# A nanobody against a putative quinol monooxygenase

The nanobody covered a surface made of a helical stretch, a short loop and the β-strand that follows it, on a putative quinol monooxygenase from Alphaproteobacteria. The structures and the effects on binding described here were all computed: they are presumably sensible estimates, but none was measured.

Target sequence: MVSLMAIIRCKPGSVETVLGALLAVGDYVKAHEAGTLDYVVIRSTDDPSILITQERFADAAAMTAHNDGDGSKAFFSATIGLLGEVTVHVGDVVNAVSAKR

Starting nanobody: QVQLVESGGGLVQAGDSLRLSCAASGRSLDDYAIAWFRQAPGKEREFVAAILWSSGDTYYADSVRGRFTISKDNAKNTVNLRMNSLKSEDTAIYYCAAFEPPFAGGGSRKVGLDYWGQGTQVTVSS

This is the structural model for those sequences.
């Protein structure tokens, strides 16, 4: 399994538009991307201009299909010129634990 | 480090066609998207069209889809915007811009630089 985390600094005045575009990606993932196992959108509490995604894919091919797919193309179109600095980290999932009650 | 120079603007009548050109220099464009934006008087800058240099993939704003075509010339390091069926609402200063797409490729990366040309005026009269 492959994980991707993106830290997105939105340009001034753009955060709500970028957030809406990230949520639309989530809708597309739910409807079309069986290989995208998790897609989490996070608003930073300390810096309201920062949005974060935490994404998990079945393998590298699934990540490529997501990144090159229509959901991601729509995101690019909707947010072109609205993003400042973006940091992307990709890695292999070493361990995942969820506490149950 | 990327320099962009727009050309081809002018005064035309509604229904006419016009071709804008953006000459890029200074660096390889392989990792860049080249985009056109426009700004009408009293309005915010808006996205028009973009092309990813390496893949040739194109993107259009809904307001211009089907009327405008973005293309590239690898040998000349230029991006062209052919604008057909022009309307008065297409009147604006058109800017060429270059930026690295944050989600191109499959590796870890950090991006955030935008480069802009000075703009070229397009005026569409009724």
């Amino acid at each position: 399994m492959v994980s991707l985390m993106a830290i997105i600094r939105c340009k001034p005045g753009s955060v709500e538009t970028v957030l809406g575009a990230l949520l639309a990606v989530g809708d597309y993932v739910k409807a079309h991307e069986a290989g995208t196992l998790d897609y989490v959108v996070i608003r930073s509490t300390d810096d309201p201009s920062i949005l974060i995604t935490q994404e998990r894919f079945a393998d590298a091919a699934a990540m490529t299909a997501h990144n090159d797919g229509d959901g991601s193309k729509a995101f690019f179109s909707a947010t072109i010129g609205l993003l400042g600095e973006v940091t992307v980290h990709v890695g292999d999932v070493v361990n995942a634990v969820s506490a149950k009650r | 480090q990327v320099q962009l120079v727009e050309s081809g603007g002018g005064l035309v009548q509604a229904g006419d066609s016009l071709r804008l050109s953006c000459a890029a220099s200074g660096r390889s464009l392989d990792d860049y998207a080249i985009a056109w934006f426009r700004q009408a008087p009293g309005k915010e800058r808006e996205f028009v069209a973009a092309i990813l240099w390496s893949s040739g993939d194109t993107y259009y704003a809904d307001s211009v889809r089907g009327r405008f075509t973005i293309s590239k010339d690898n040998a000349k390091n230029t991006v062209n915007l052919r604008m057909n069926s022009l309307k008065s609402e297409d009147t604006a200063i058109y800017y060429c811009a270059a930026f690295e797409p944050p989600f191109a490729g499959g590796g870890s990366r950090k991006v955030g630089l935008d480069y802009w040309g000075q703009g070229t005026q397009v005026t569409v009269s009724s």

Residues are numbered sequentially along each chain, without an antibody numbering scheme. In the starting model, the binder's A33, L52, Y59 and P101 gathered around the target's helical F76, while F37, F47 and F99 met the target's loop at I80. In CDR3, the binder's R109 and V111 formed backbone hydrogen bonds with the target's strand at V88 and V86. Each step was compared with the parent sequence, the best design up to that point.

## The helical face and the adjoining strand

Step 1 introduced F103M, G106S and S108D in CDR3, and predicted affinity rose. F103 had touched the target's A6, F75 and V88, whereas methionine lay against N67, S72 and F76. Position 106 still only grazed the target's M63 and V90. D108 kept the serine's hydrogen bond to the V90 backbone and also leaned on H89, hydrogen bonding to it, as suits a carboxylate beside a histidine. The gain could not be assigned to one replacement, and all three entered the parent sequence.

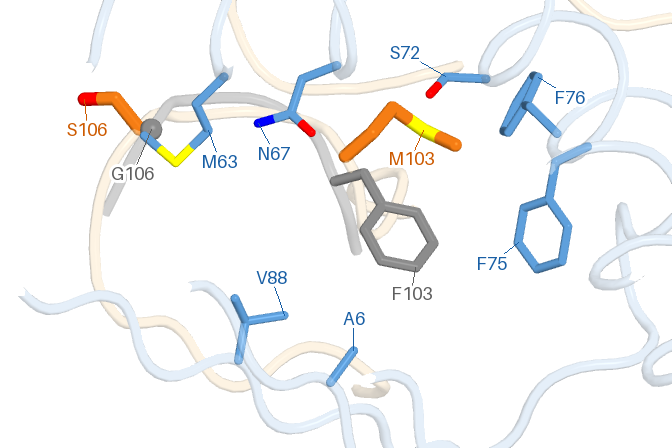
F103M and G106S near the target's N67, S72, F75 and F76, with old side chains in gray, new ones in orange and target residues in blue. In every panel, a dashed line is a polar contact in that particular model; some don't hold up in repeat predictions, and the text doesn't count them.

In step 2, L52F in CDR2 lowered predicted affinity. Both side chains touched the target's F76, so the contacts did not explain the loss; a rigid ring may have fitted this space less well.

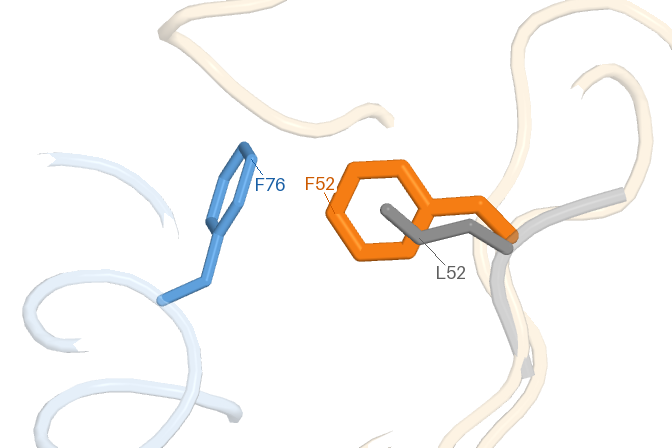
L52F beside the target's F76.

Step 3 combined F99R, M103Q and K110R in CDR3, and predicted affinity fell sharply. The variant could not be placed reliably on the target. In the parent, F99 and M103 touched the target's F76, and K110 lay against E85. A charged arginine in the hydrophobic group around F76 was a plausible, though unisolated, cause.

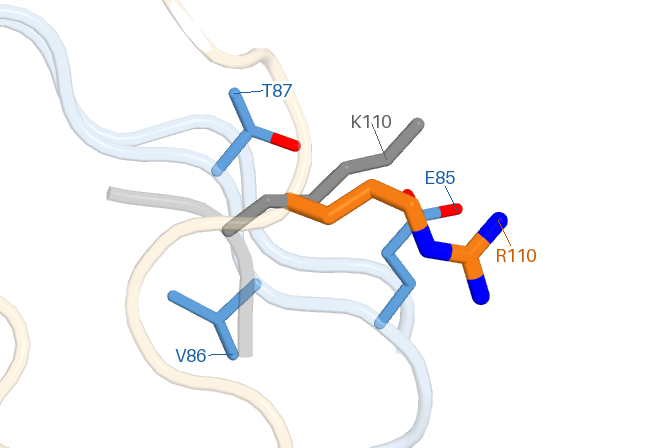
K110R with the target's E85, V86 and T87.

With S106M, D108Q and K110Q in CDR3, step 4 also brought a large fall in predicted affinity. No dependable complex emerged. The replacements enlarged a residue near the target's M63 and removed the charges facing H89 and E85, any of which might have mattered.

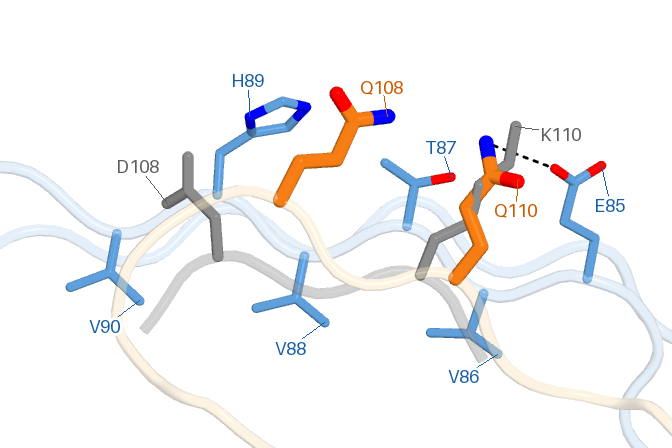
D108Q and K110Q along the target's strand from E85 to V90.

Step 5 made A33G in CDR1, L52I in CDR2 and S106T in CDR3, and predicted affinity fell. Glycine lost the alanine's contact with the target's F76, isoleucine still reached that ring, and threonine settled against M63. The binder's P102 also shifted from the target's L83 and V86 toward F76. The closer contact with M63 apparently did not offset the other changes.

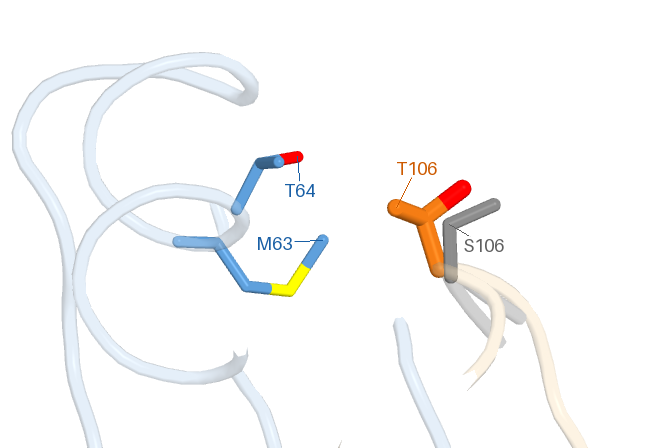
S106T near the target's M63 and T64.

## CDR3 and the charged contacts

L52N in CDR2, with R109E and D114N in CDR3, made up step 6, in which predicted affinity dropped steeply. The binding orientation became uncertain. A polar amide had replaced leucine beside the target's F76, the residue paired with V88 had reversed its charge, and the charge needed for a salt bridge to the target's K11 was gone. Their separate effects were unknown.

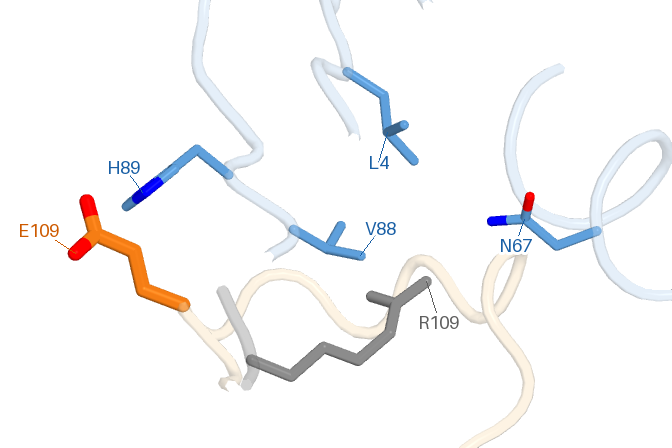
R109E with the target's L4, N67, V88 and H89.

Step 7 tried M103F, S106G and L113Y in CDR3, and predicted affinity declined. Phenylalanine returned to the target's A6 and F75, giving up methionine's contacts with N67, S72 and F76. Position 106 remained marginal, and neither residue at 113 held a steady contact, so the exchange at 103 was the most visible candidate.

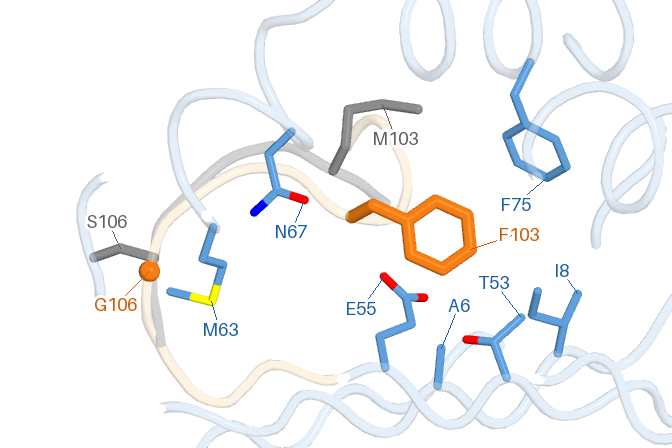
M103F and S106G near the target's A6, M63, N67 and F75.

In step 8, F99T, S106M and D108W in CDR3 caused a large fall in predicted affinity. No trustworthy arrangement was found. Threonine removed the ring that had met the target's F76, while methionine and tryptophan added bulk near M63, H89 and V90. Lost hydrophobic contact, crowding and loss of the carboxylate were all possible reasons.

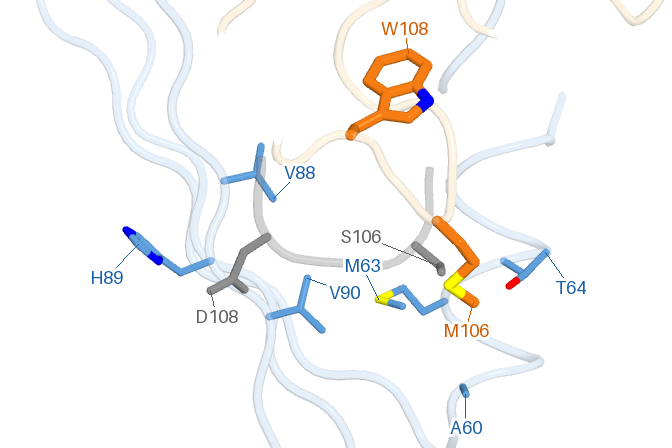
D108W and S106M, laid onto the earlier design's pose, near the target's M63, H89 and V90.

Step 9 joined D31R in CDR1 to M103F and D114Y in CDR3, and predicted affinity rose. The contacts offered little explanation. Position 31 had no steady partner before or after, F103 only brushed the target's N67 and S72, and Y114 traded the K11 salt bridge for a faint touch on G81. The binder's A33 also loosened from F76. The salt bridge was evidently dispensable in this combination, and all three replacements were carried forward.

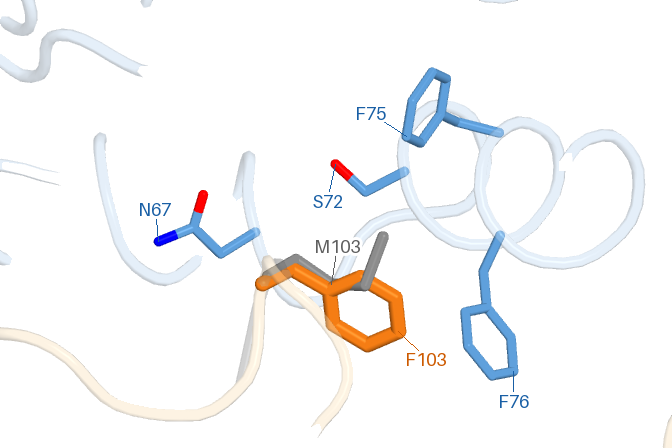
M103F with the target's N67, S72, F75 and F76.

## The surroundings of the target's F76 and I80

F99M in CDR3, alone in step 10, reduced predicted affinity. Methionine still touched the target's F76, and the binder's A33 and F103 even gained contacts with F76 and N67, respectively. A broad aromatic face probably complemented the target's ring better than a flexible chain did.

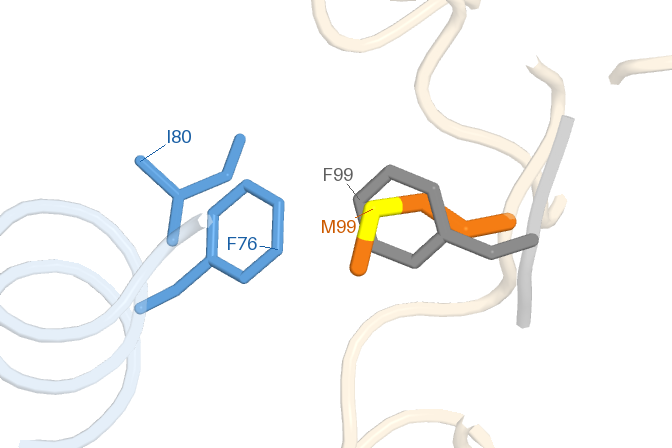
F99M near the target's F76 and I80.

Step 11 brought A33P in CDR1 together with K110G and Y114I in CDR3, and predicted affinity fell a long way. The model could not settle on a complex. A33 and Y114 had only skimmed the target, whereas K110 had rested on its E85. Proline restricts a backbone and glycine loosens it, so altered loop shapes may have contributed.

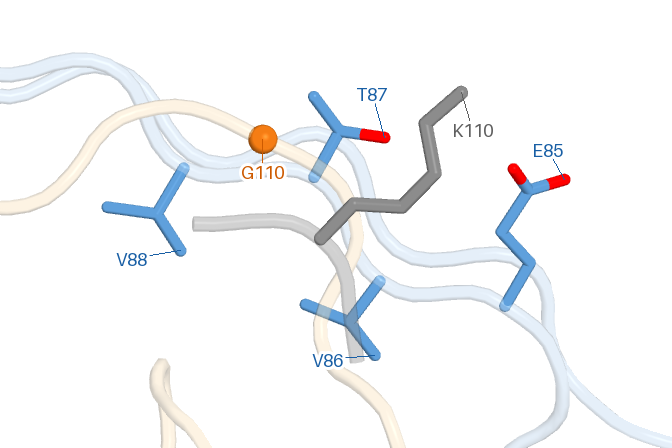
K110G beside the target's E85 to V88.

After A50F in CDR2 and P101V and P102D in CDR3, in step 12, predicted affinity was again far lower. The variant's placement was unreliable. A50 had just reached the target's I80, and the prolines had touched F76 and V86, respectively. A large ring may have crowded the first site, while losing both prolines may have relaxed CDR3 and brought a charge onto nonpolar surface.

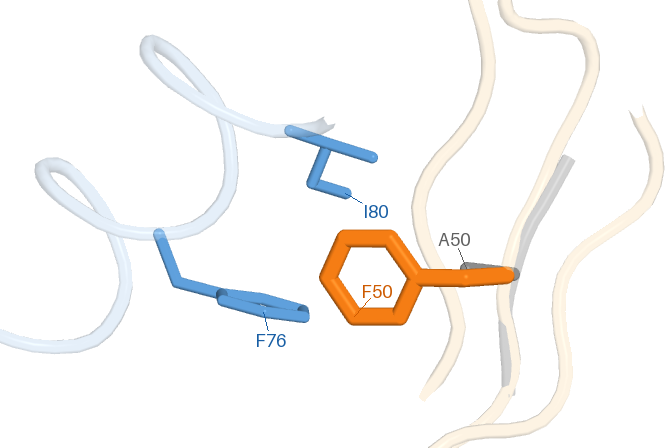
A50F, laid onto the earlier design's pose, with the target's F76 and I80.

Step 13, F103Q in CDR3, left predicted affinity essentially unchanged. Like phenylalanine, glutamine grazed the target's N67 and S72, and it also brushed F76. The ring thus seemed to add little here, and the parent sequence was retained.

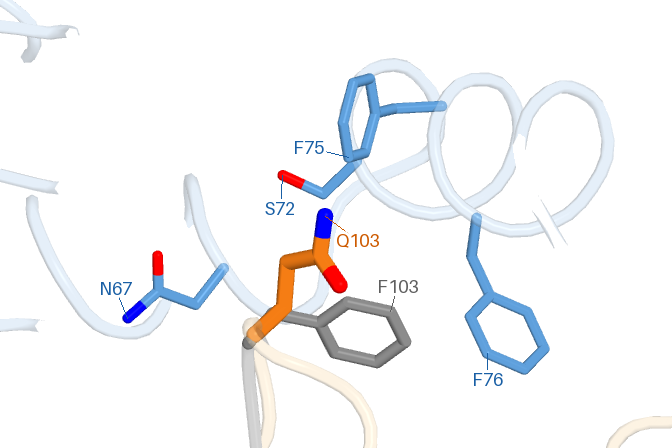
F103Q with the target's N67, S72, F75 and F76.

## CDR3 at the start of the strand and across the helical face

In step 14, G112N in CDR3 raised predicted affinity. Glycine had hardly reached the target's G84 and E85. Asparagine hydrogen bonded to the backbone of L83 and G84 and lay against V86, its short amide apparently well matched to the main chain where loop becomes strand. The binder's F103, K110 and L113 also gained contacts with N67, T87 and E85, respectively. N112 joined the parent sequence.

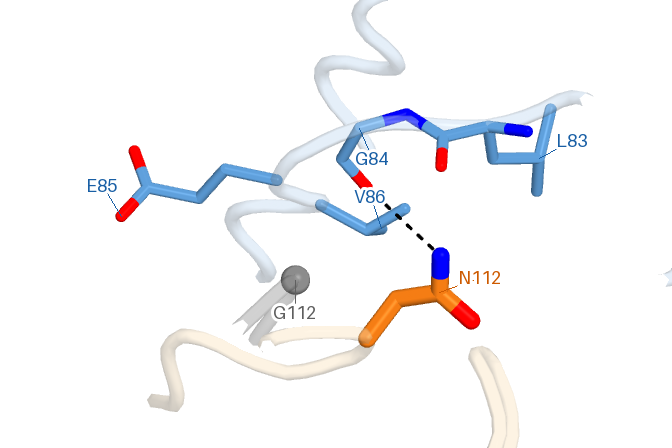
G112N with the target's L83, G84, E85 and V86.

Step 15 made F103M in CDR3 by itself, and predicted affinity rose further. Phenylalanine had rested on the target's N67, whereas methionine extended to S72 and F76 as well. A chain both flexible and nonpolar probably followed this surface better than a ring or an amide. The result suggested that the gain in step 9 had come from D31R, D114Y or both. M103 was kept.

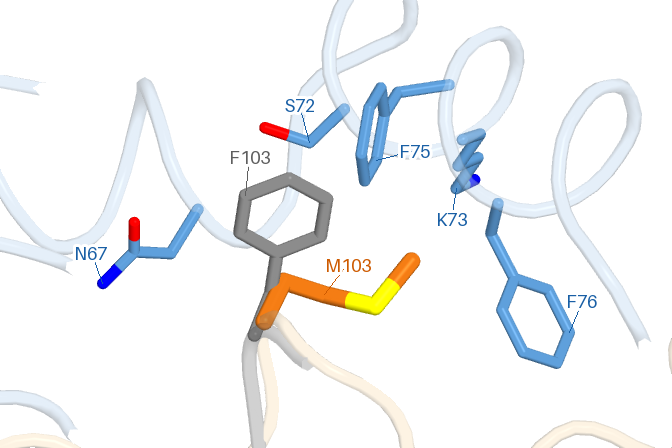
F103M with the target's N67, S72, K73, F75 and F76.

With L52M in CDR2, in step 16, predicted affinity held about level. Methionine touched the target's F76 as leucine had, suggesting that either aliphatic chain fitted. The parent retained L52.

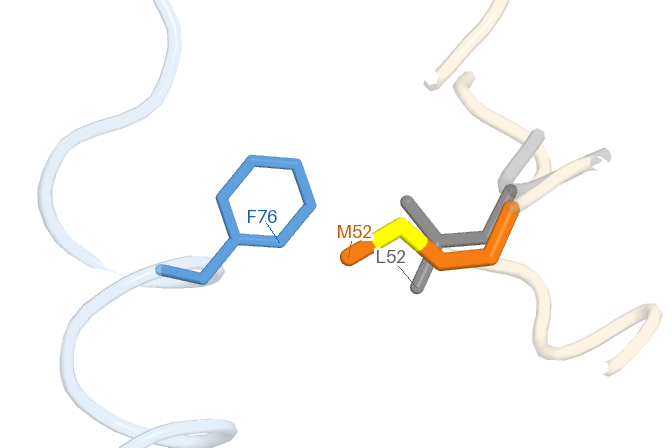
L52M beside the target's F76.

F99V in CDR3, the replacement in step 17, sent predicted affinity sharply down. Valine made no steady contact, presumably being too short to reach the target's F76. Although the binder's A33 regained that ring, Y59 lost the target's I80 and K110 lost T87, so the disturbance appeared to spread across the interface.

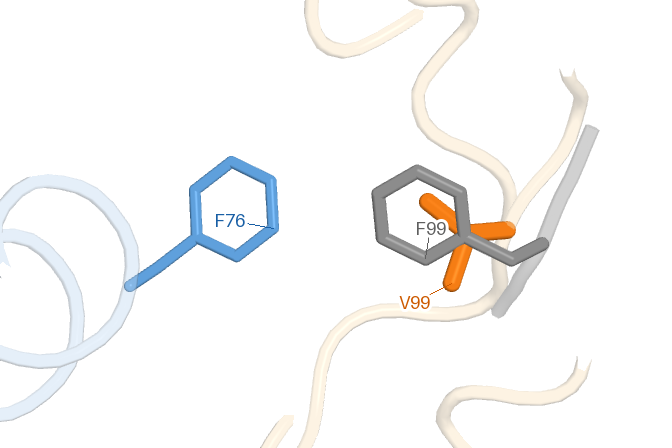
F99V near the target's F76.

Step 18 combined P102I, S106G and N112G in CDR3, and predicted affinity fell. Isoleucine touched the target's I8, F75 and V86, where proline had by then been touching F75 and F76. Position 106 stayed marginal. G112 lost the hydrogen bonds to L83 and G84, and the binder's L113 left E85. This reversal of step 14 probably accounted for at least part of the fall.

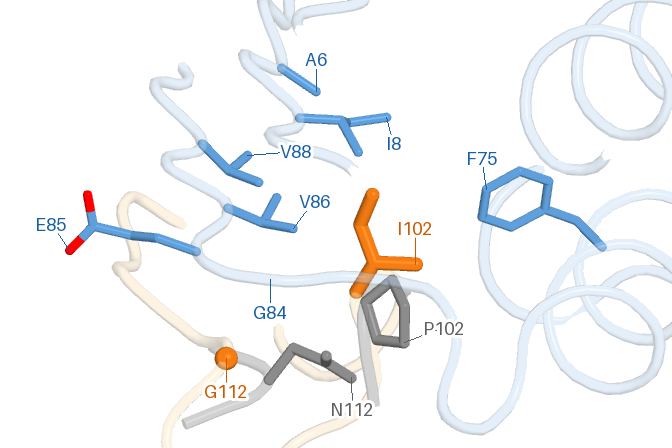
P102I and N112G near the target's I8, F75, G84, E85 and V86.

## The resulting interface

The best design was that of step 15, carrying D31R, F103M, G106S, S108D, G112N and D114Y. Its interface was modelled with confidence, and its predicted affinity was far above that of the starting nanobody.

Final nanobody: QVQLVESGGGLVQAGDSLRLSCAASGRSLDRYAIAWFRQAPGKEREFVAAILWSSGDTYYADSVRGRFTISKDNAKNTVNLRMNSLKSEDTAIYYCAAFEPPMAGSGDRKVNLYYWGQGTQVTVSS

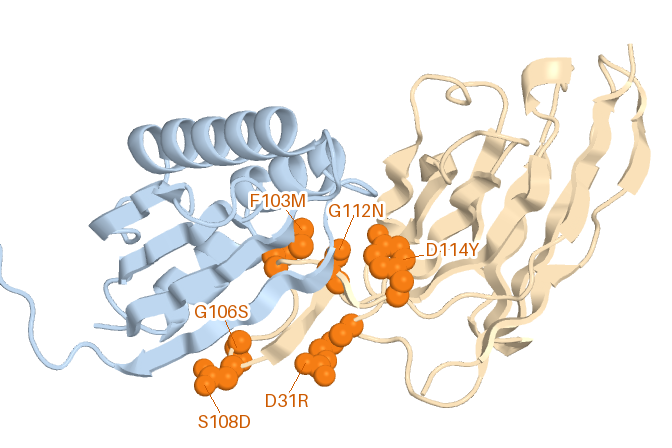
The final complex, with the target in pale blue, the binder in pale orange and side chains that differ from the start as orange spheres.

The predictions favored a hydrophobic enclosure for the target's F76: phenylalanine at binder position 99, leucine or methionine at 52, and methionine at 103, supported by Y59, P101 and P102. The binder's F37 and F47 covered the neighboring loop at G81 and I80. Along the target's strand, the favored design paired the backbones of R109 and V111 with V88 and V86, and used asparagine at 112 to reach the L83 and G84 backbone. It also set D108 against H89 and K110 against E85, although neither was tested alone.

The predictions argued against a ring at 52, glycine at 112, and smaller nonaromatic residues at 99, especially valine. More tentatively, since the evidence came from combined replacements, they disfavored charged or polar residues at 52 and 99, bulky ones at 50, 106 and 108, and loss of K110 or the CDR3 prolines.